# Fitting a Minibinder to a Phage Terminase Small Subunit

One lysine on the target touches four binder side chains at once. It belongs to a P27 family phage terminase small subunit from Bacillota, and its partner is a 75-residue minibinder with three helices.

Target sequence: MSENGKVTYKVPSWLDNMAKTEWKRVLPLIDHDTFSEVDLKALEAYCQAYAKWKRSETILMKKGYTFETPNGYVQQRPEVSIAKDAFASMQTIAKELGFTPASRIRMDKNRGEGNGRGDETDPEMEDMIVK

Starting binder sequence: DDEEAAEDERNLEEHIELLDEAEALLLRLPPSEAPEFGREYHQFVKAFLLATSPAGRRRAIERFRRYVREVAAAQ

In silico complex, binder last:
Amino acid sequence: MSENGKVTYKVPSWLDNMAKTEWKRVLPLIDHDTFSEVDLKALEAYCQAYAKWKRSETILMKKGYTFETPNGYVQQRPEVSIAKDAFASMQTIAKELGFTPASRIRMDKNRGEGNGRGDETDPEMEDMIVK
Amino acid sequence: DDEEAAEDERNLEEHIELLDEAEALLLRLPPSEAPEFGREYHQFVKAFLLATSPAGRRRAIERFRRYVREVAAAQ
């Protein structure tokens, strides 16, 4: 329910810095004529998923994707599945909110594929996806 | 903001260092202790990555560091 008919865009103070940075980056990409308080909750969830994904990816870049167990076998690091889940959440919410350039274009022209930061999906997301 | 960002950058650095420390210890553990240590390692990674605040990440680090020290001291 919107106060006074306008949606406030104040970044939530409880979000950590990485999530706040993403909030500020993507908020201008949202169609404010149709944006509501429910969409603010979705934006919060998106920013939290982004922060989780980025931390996981940073750790994976430094540690690699696997580690060795005491019996000499190699196992996938837990961060891989966490990053994958966070990435999926980001894609779903970004499409729902229409705040990627591709999502806004699709909503205006009835096409349905997300695109981050204006050149497709976020390049870091692309690097996450097994190619 | 700036203080929070600096704290959280330190948390990420300490997280990586603690993983190095834990992995080195894991390689010297008796086979009977490795499963429990592996479970605690996984829980730490999850707790750190799912936390939504620098304080939550700090708490995850402190809890796991204490555990790693206790296990190392018992060797």

Every verdict on binding here comes from a prediction, and the structures too are computed rather than measured.

That lysine is target K63, and the binder's first helix runs past it. The second helix lies across target P78, E79 and I82, while the third reaches target D16. Each variant makes its swaps in the current lead, the best binder so far, and is judged against it.

## 1. E23V

Binder E23, on the first helix, forms salt bridges with target K63 and R77. What happens when valine takes its place?

Result: The variant ranks far worse, and the model cannot place it reliably on the target. Valine is short and uncharged, so the loss of both salt bridges is the likely cause.

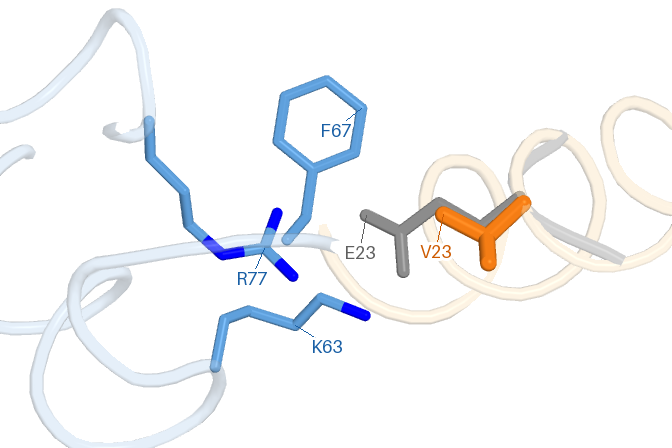
E23V is overlaid on the earlier pose, with the old side chain gray, the new one orange, and target K63, F67 and R77 blue. Throughout, dashed lines are the polar contacts of just the one model drawn; the text goes by what most predictions agree on, which may be fewer bonds.

## 2. E4D+A5R

Early in the binder's first helix, E4 grazes target N17 and A5 rests against it. How do a shorter acid and an arginine fare here?

Result: The predicted effect is strongly negative. No dependable complex emerges. Arginine may crowd target N17 or repel nearby K20, but the two swaps cannot be judged separately.

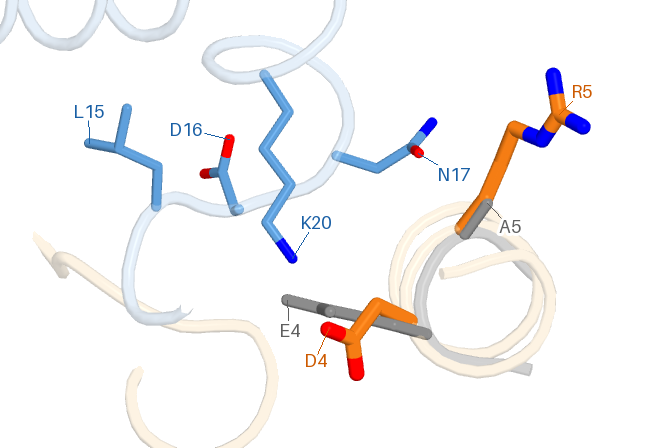
E4D+A5R is laid onto the earlier pose beside target D16, N17 and K20.

## 3. D20W

Binder D20, one turn from E23, also pairs with the charge of target K63. What does tryptophan do in its place?

Result: The swap is predicted to diminish binding sharply, and the binder's position becomes uncertain. An aromatic ring can lie against a lysine, but here it probably fails to make up for the lost salt bridge.

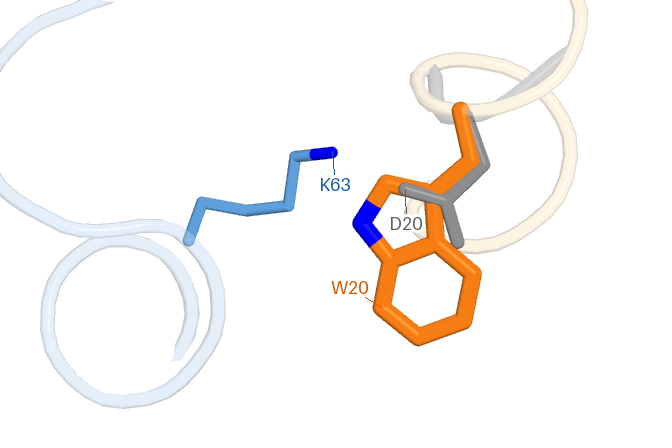
D20W is superimposed on the earlier pose next to target K63.

## 4. I16N

On the first helix, binder I16 leans against target K62 and K63. How does asparagine, similar in size but polar, compare?

Result: It underperforms badly in silico, with no trustworthy placement. Lysine carries its charge at the end of a hydrocarbon stem, and isoleucine probably covers those stems better than an amide can.

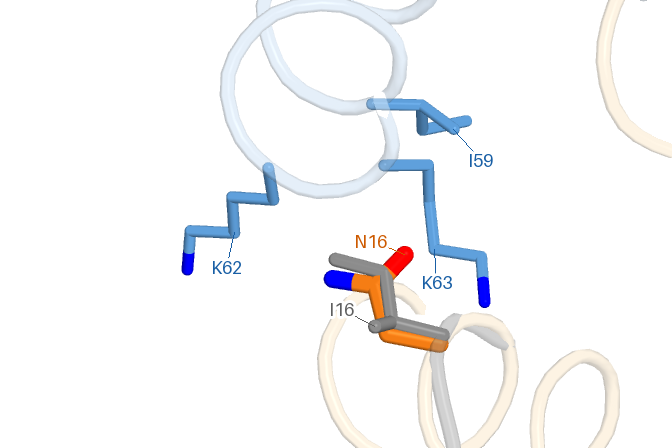
I16N appears on the earlier pose with target I59, K62 and K63.

## 5. A5Y+L49N

Binder A5 touches target N17, while L49, on the binder's second helix, nestles among target R55, S56, E79 and I82. What follows from enlarging the first and making the second polar?

Result: The pair is computed to be unfavorable, and its docking is unresolved. Asparagine plausibly gives up leucine's nonpolar packing, although the tyrosine may contribute too.

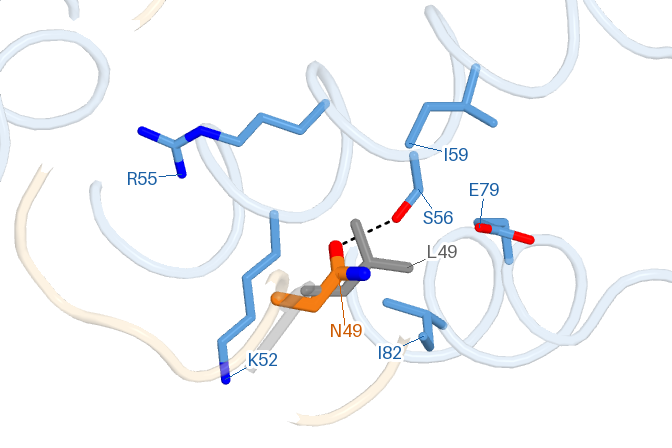
L49N is shown among target R55, S56, E79 and I82.

## 6. L50N+P54N

Binder L50, late in the second helix, lies against target K52. Binder P54, opening the third, only brushes target D16. How does asparagine at both positions rank?

Result: This variant ranks better and becomes the current lead. Binder N50 hydrogen-bonds to target K52, while N54 has no lasting partner. Elsewhere, binder A5 loses its packing with target N17, and binder D8 no longer sits close to the like-charged target D16.

An amide may suit the lysine's charged tip, and replacing proline may let the helices settle differently. Neither swap can claim the gain alone, and both carry forward.

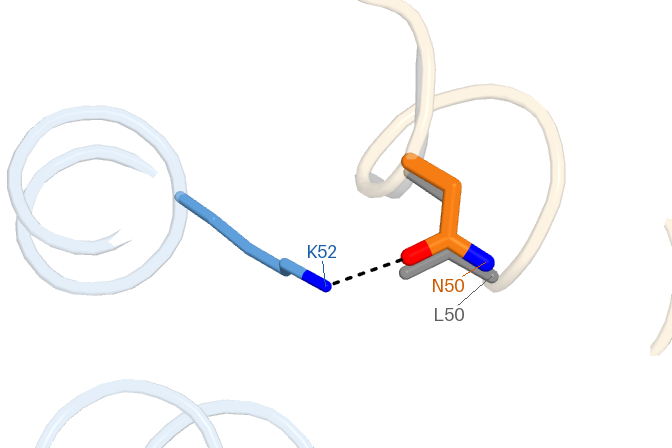
L50N is shown beside target K52.

## 7. L49R

Binder L49 still sits among target R55, S56, E79 and I82. With both an acid and a base nearby, how is arginine received?

Result: The predicted effect is heavily negative, leaving no credible arrangement of the two chains. Any attraction to target E79 is presumably outweighed by the loss of leucine's fit or by repulsion from target R55.

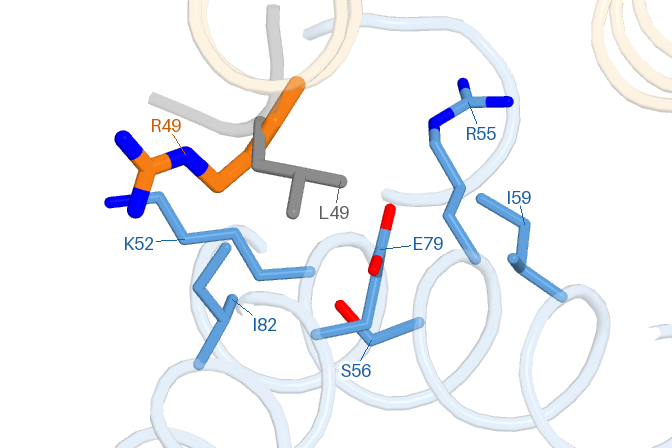
L49R is drawn with target K52, R55, E79 and I82.

## 8. V45Y

One turn earlier on the second helix, binder V45 contacts target P78 and E79. What does the much larger tyrosine change?

Result: The variant ranks far worse. Y45 keeps both contacts and adds a hydrogen bond to target R77, but binder Y41 loses its packing with target P78, as does binder L49 with target S56. The ring seems to disturb its neighbors, costing more than the new bond repays.

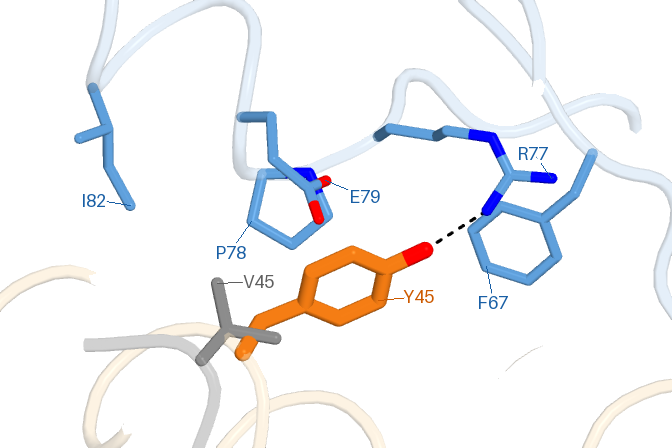
V45Y is shown with target R77, P78 and E79.

## 9. A5E+Y41Q

Binder A5 now just skims target N17, and Y41, on the binder's second helix, rests on target P78. What comes of glutamate and glutamine, respectively?

Result: Together they are computed to be highly unfavorable, and no reliable binding geometry appears. Aromatic rings pack well against proline, so losing the tyrosine is a reasonable suspect, though its effect is not isolated.

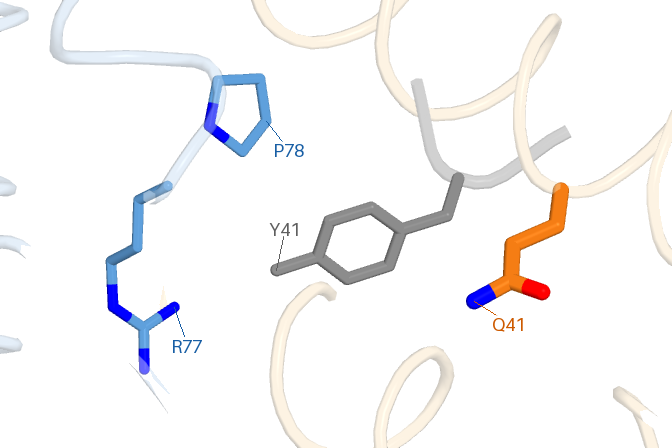
Y41Q is overlaid on the earlier pose near target R77 and P78.

## 10. L49W+S53T

Binder L49 meets target R55, S56, E79 and I82, whereas the binder's loop residue S53 has no consistent contact. How does a larger side chain at each position fare?

Result: Predicted binding is greatly diminished, and the complex cannot be modelled with confidence. Tryptophan may be too bulky for the space leucine fills, although the loop swap could share the responsibility.

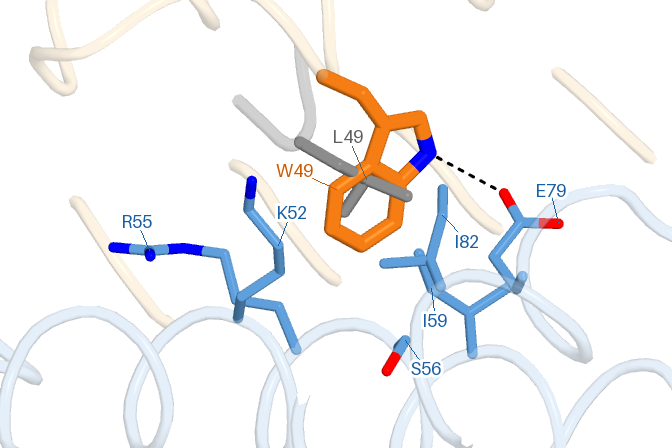
L49W appears amid target R55, S56, E79 and I82.

## 11. E4K

In the current lead, binder E4 touches target N17 and forms a salt bridge with target K20. What does reversing its charge do?

Result: The ranking is essentially unchanged, so the current lead stays. Both contacts go, and K4 sits near the like charge of target K20. The contacts do not explain this tolerance, though a flexible, solvent-exposed helix end might.

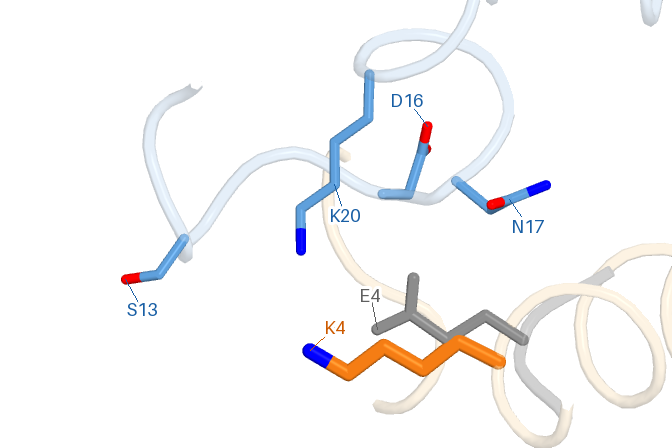
E4K is shown near target D16, N17 and K20.

## 12. V45R+N50Q

Binder V45 lies against target P78 and E79, and binder N50 hydrogen-bonds to target K52. What happens when both grow longer and one gains a charge?

Result: The variant underperforms in silico. It also docks differently: R45 forms a salt bridge with target E57, hydrogen-bonds to the backbone of target V80 and leans on target K84, while Q50 scarcely reaches target Y65. These contacts belong to another arrangement, apparently a poorer one overall.

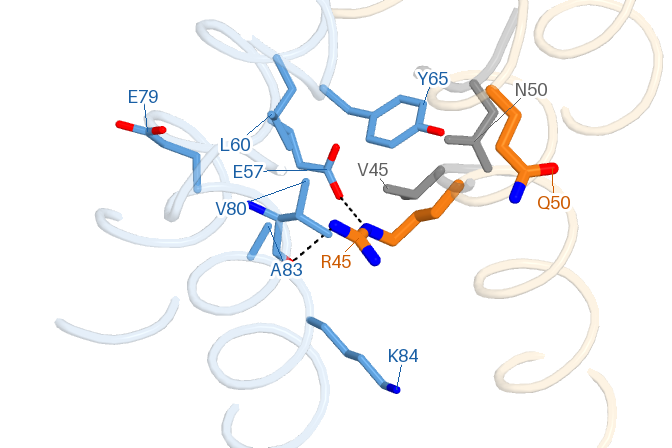
V45R+N50Q is shown with the old binder laid onto the new pose, near target E57, Y65, V80 and K84.

## 13. D8E+H42N

Binder D8, on the first helix, pairs with target R55, and binder H42, on the second, touches target P78. How do a longer acid and a small amide compare?

Result: The predicted effect is about neutral, and neither swap is kept. E8 retains the salt bridge and hydrogen-bonds to the backbone of target N17, but presses against the like-charged target D16. N42 makes only faint contact with target P78. Gains and losses may cancel.

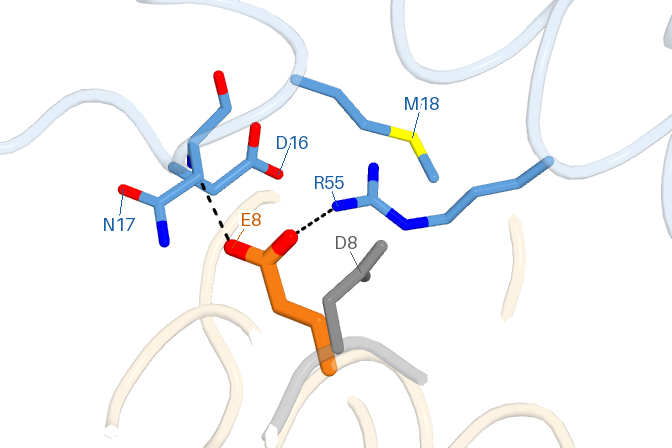
D8E is drawn with target D16, N17 and R55.

## 14. D20E+E23Y

Binder D20 and E23 both form salt bridges with target K63, and E23 also pairs with target R77. What if one acid lengthens and the other becomes aromatic?

Result: The pair ranks far worse, without a convincing docked structure. Losing the charge at position 23 is the likelier cause, given E23V, though the longer acid at 20 may also fit poorly.

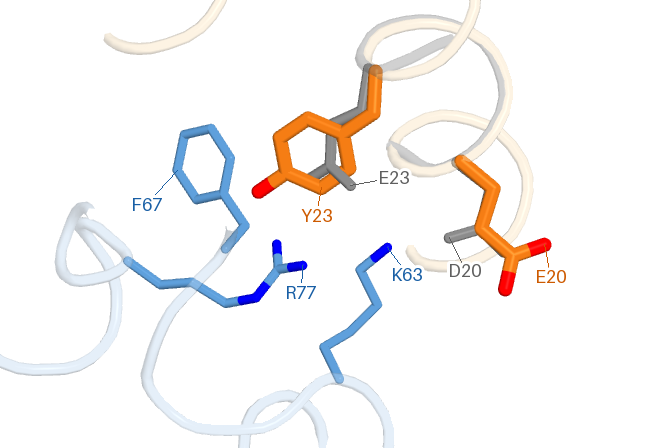
D20E+E23Y is laid onto the earlier pose beside target K63, F67 and R77.

## 15. G38V+R57K

Binder G38, on the second helix, has no regular target contact. Binder R57, on the third, forms a salt bridge with target D16 and lies against the like-charged target R55. How do valine at 38 and lysine at 57 perform?

Result: They are predicted to boost binding, and both enter the current lead. K57 keeps arginine's contacts, and V38 only grazes target Q75. Elsewhere, binder E23 and L26 gain packing with target F67, L26 also reaches target T69, and binder L49 loses touch with target E79. Replacing flexible glycine may steady the helix or adjust how the binder sits, but this pair alone cannot establish that.

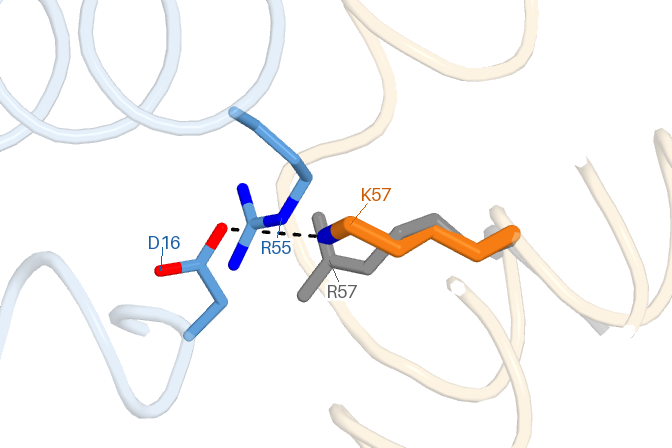
R57K is shown with target D16 and R55.

## 16. K57R

Binder K57 pairs with target D16 and rests beside target R55. What does returning to arginine do, with V38 still present?

Result: The variant outperforms the current lead in silico and replaces it. Position 57 keeps the same partners, so they do not explain the gain. Binder E4 picks up packing with target D16 and N17 and a hydrogen bond to the N17 backbone, while binder L12 and T52 lose contact with target T58 and W14, respectively.

Arginine's broad charged group may engage the aspartate better. This design also differs from variant 6 only by G38V, which points to valine as the source of the previous gain.

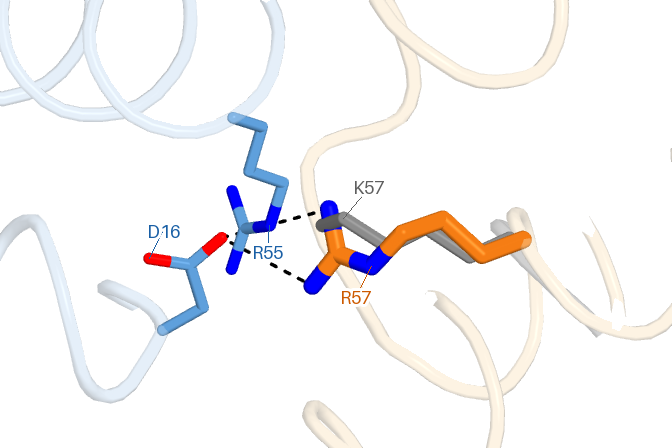
K57R appears next to target D16 and R55.

## 17. L12Y+I16D

Along the first helix, binder L12 contacts target R55 and I59, and binder I16 contacts target K62 and K63. What do tyrosine and aspartate make of this basic surface?

Result: The predicted effect is negative. Binder D16 forms a salt bridge with target K62, and both touches target K63 and makes a backbone hydrogen bond with it. Y12 keeps target R55 but loses I59. Binder D8, E9 and V38 gain contacts, while binder E4 loses those it just acquired. The added polar bonds probably do not repay the lost nonpolar packing, consistent with I16N.

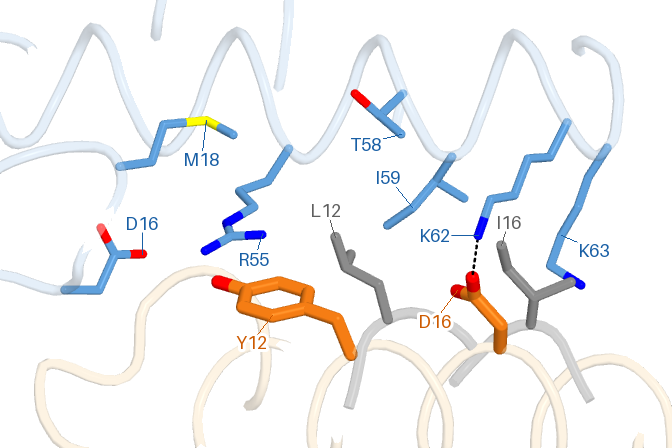
L12Y+I16D is shown with target R55, I59, K62 and K63.

## 18. L19W+E23I

Binder L19, on the first helix, leans on target K63. Binder E23 bridges target K63 and R77 and now touches F67. How do two hydrophobic replacements fare?

Result: They are computed to be very unfavorable, with no dependable placement. Isoleucine might suit target F67, but it cannot form salt bridges. That loss probably matters again, and tryptophan may add crowding.

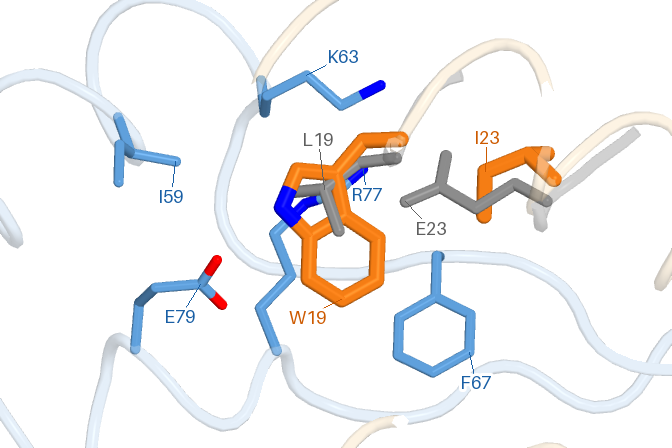
L19W+E23I is superimposed on the earlier pose near target K63, F67 and R77.

## 19. K46Y

Binder K46, on the second helix, makes only glancing contact with target I82. What does an aromatic ring do here?

Result: The variant ranks about level with the current lead and is not kept. Y46 settles against target P78 and I82, while binder E4 loses its packing with target D16. The extra contact brings no clear predicted benefit, for reasons the structure leaves open.

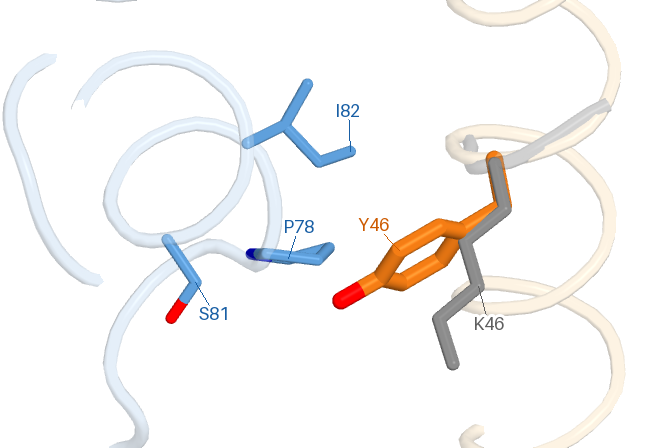
K46Y is drawn beside target P78, S81 and I82.

## What the target asks of a binder

The best design is variant 16, which carries G38V+L50N+P54N. It ranks far better than the start, and its interface is predicted with confidence.

Final binder sequence: DDEEAAEDERNLEEHIELLDEAEALLLRLPPSEAPEFVREYHQFVKAFLNATSNAGRRRAIERFRRYVREVAAAQ

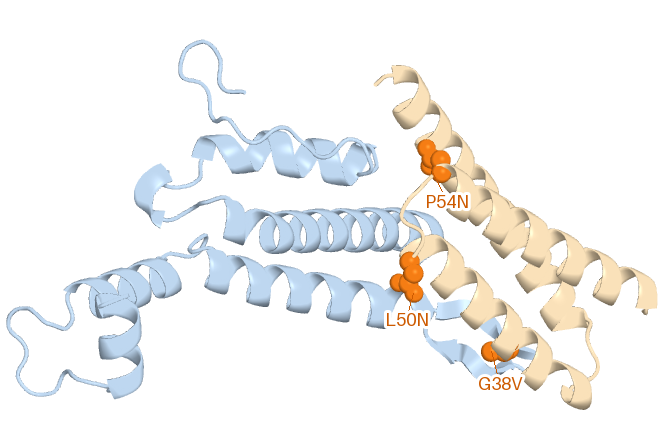
The whole final complex shows the target in pale blue and the binder in pale orange, with orange spheres marking the side chains changed by G38V+L50N+P54N.

On the binder's first helix, the predictions favor meeting the target's basic side chains with both charge and nonpolar packing. Binder D20 and E23 pair with target K63, and E23 also reaches target R77. Aliphatic I16 lies along target K62 and K63, flanked by binder L12 and L19, whose roles are tested only in paired swaps.

On the second helix, they favor moderately sized hydrophobic residues: V45 against target P78 and E79, and L49 among target R55, S56, E79 and I82. Valine is preferred to glycine at binder position 38 despite little direct contact. Aromatic Y41 and the N50 and N54 pair have support only from combined swaps. On the third helix, arginine at 57 is preferred to lysine opposite target D16.

Binder positions 4, 8, 42 and 46 each tolerate at least one swap without a clear gain. The predictions argue against removing the acids at 20 and 23, putting polar residues at 16 or 49, and adding bulk or charge at 45 or 49, even where a new hydrogen bond or salt bridge comes with the change.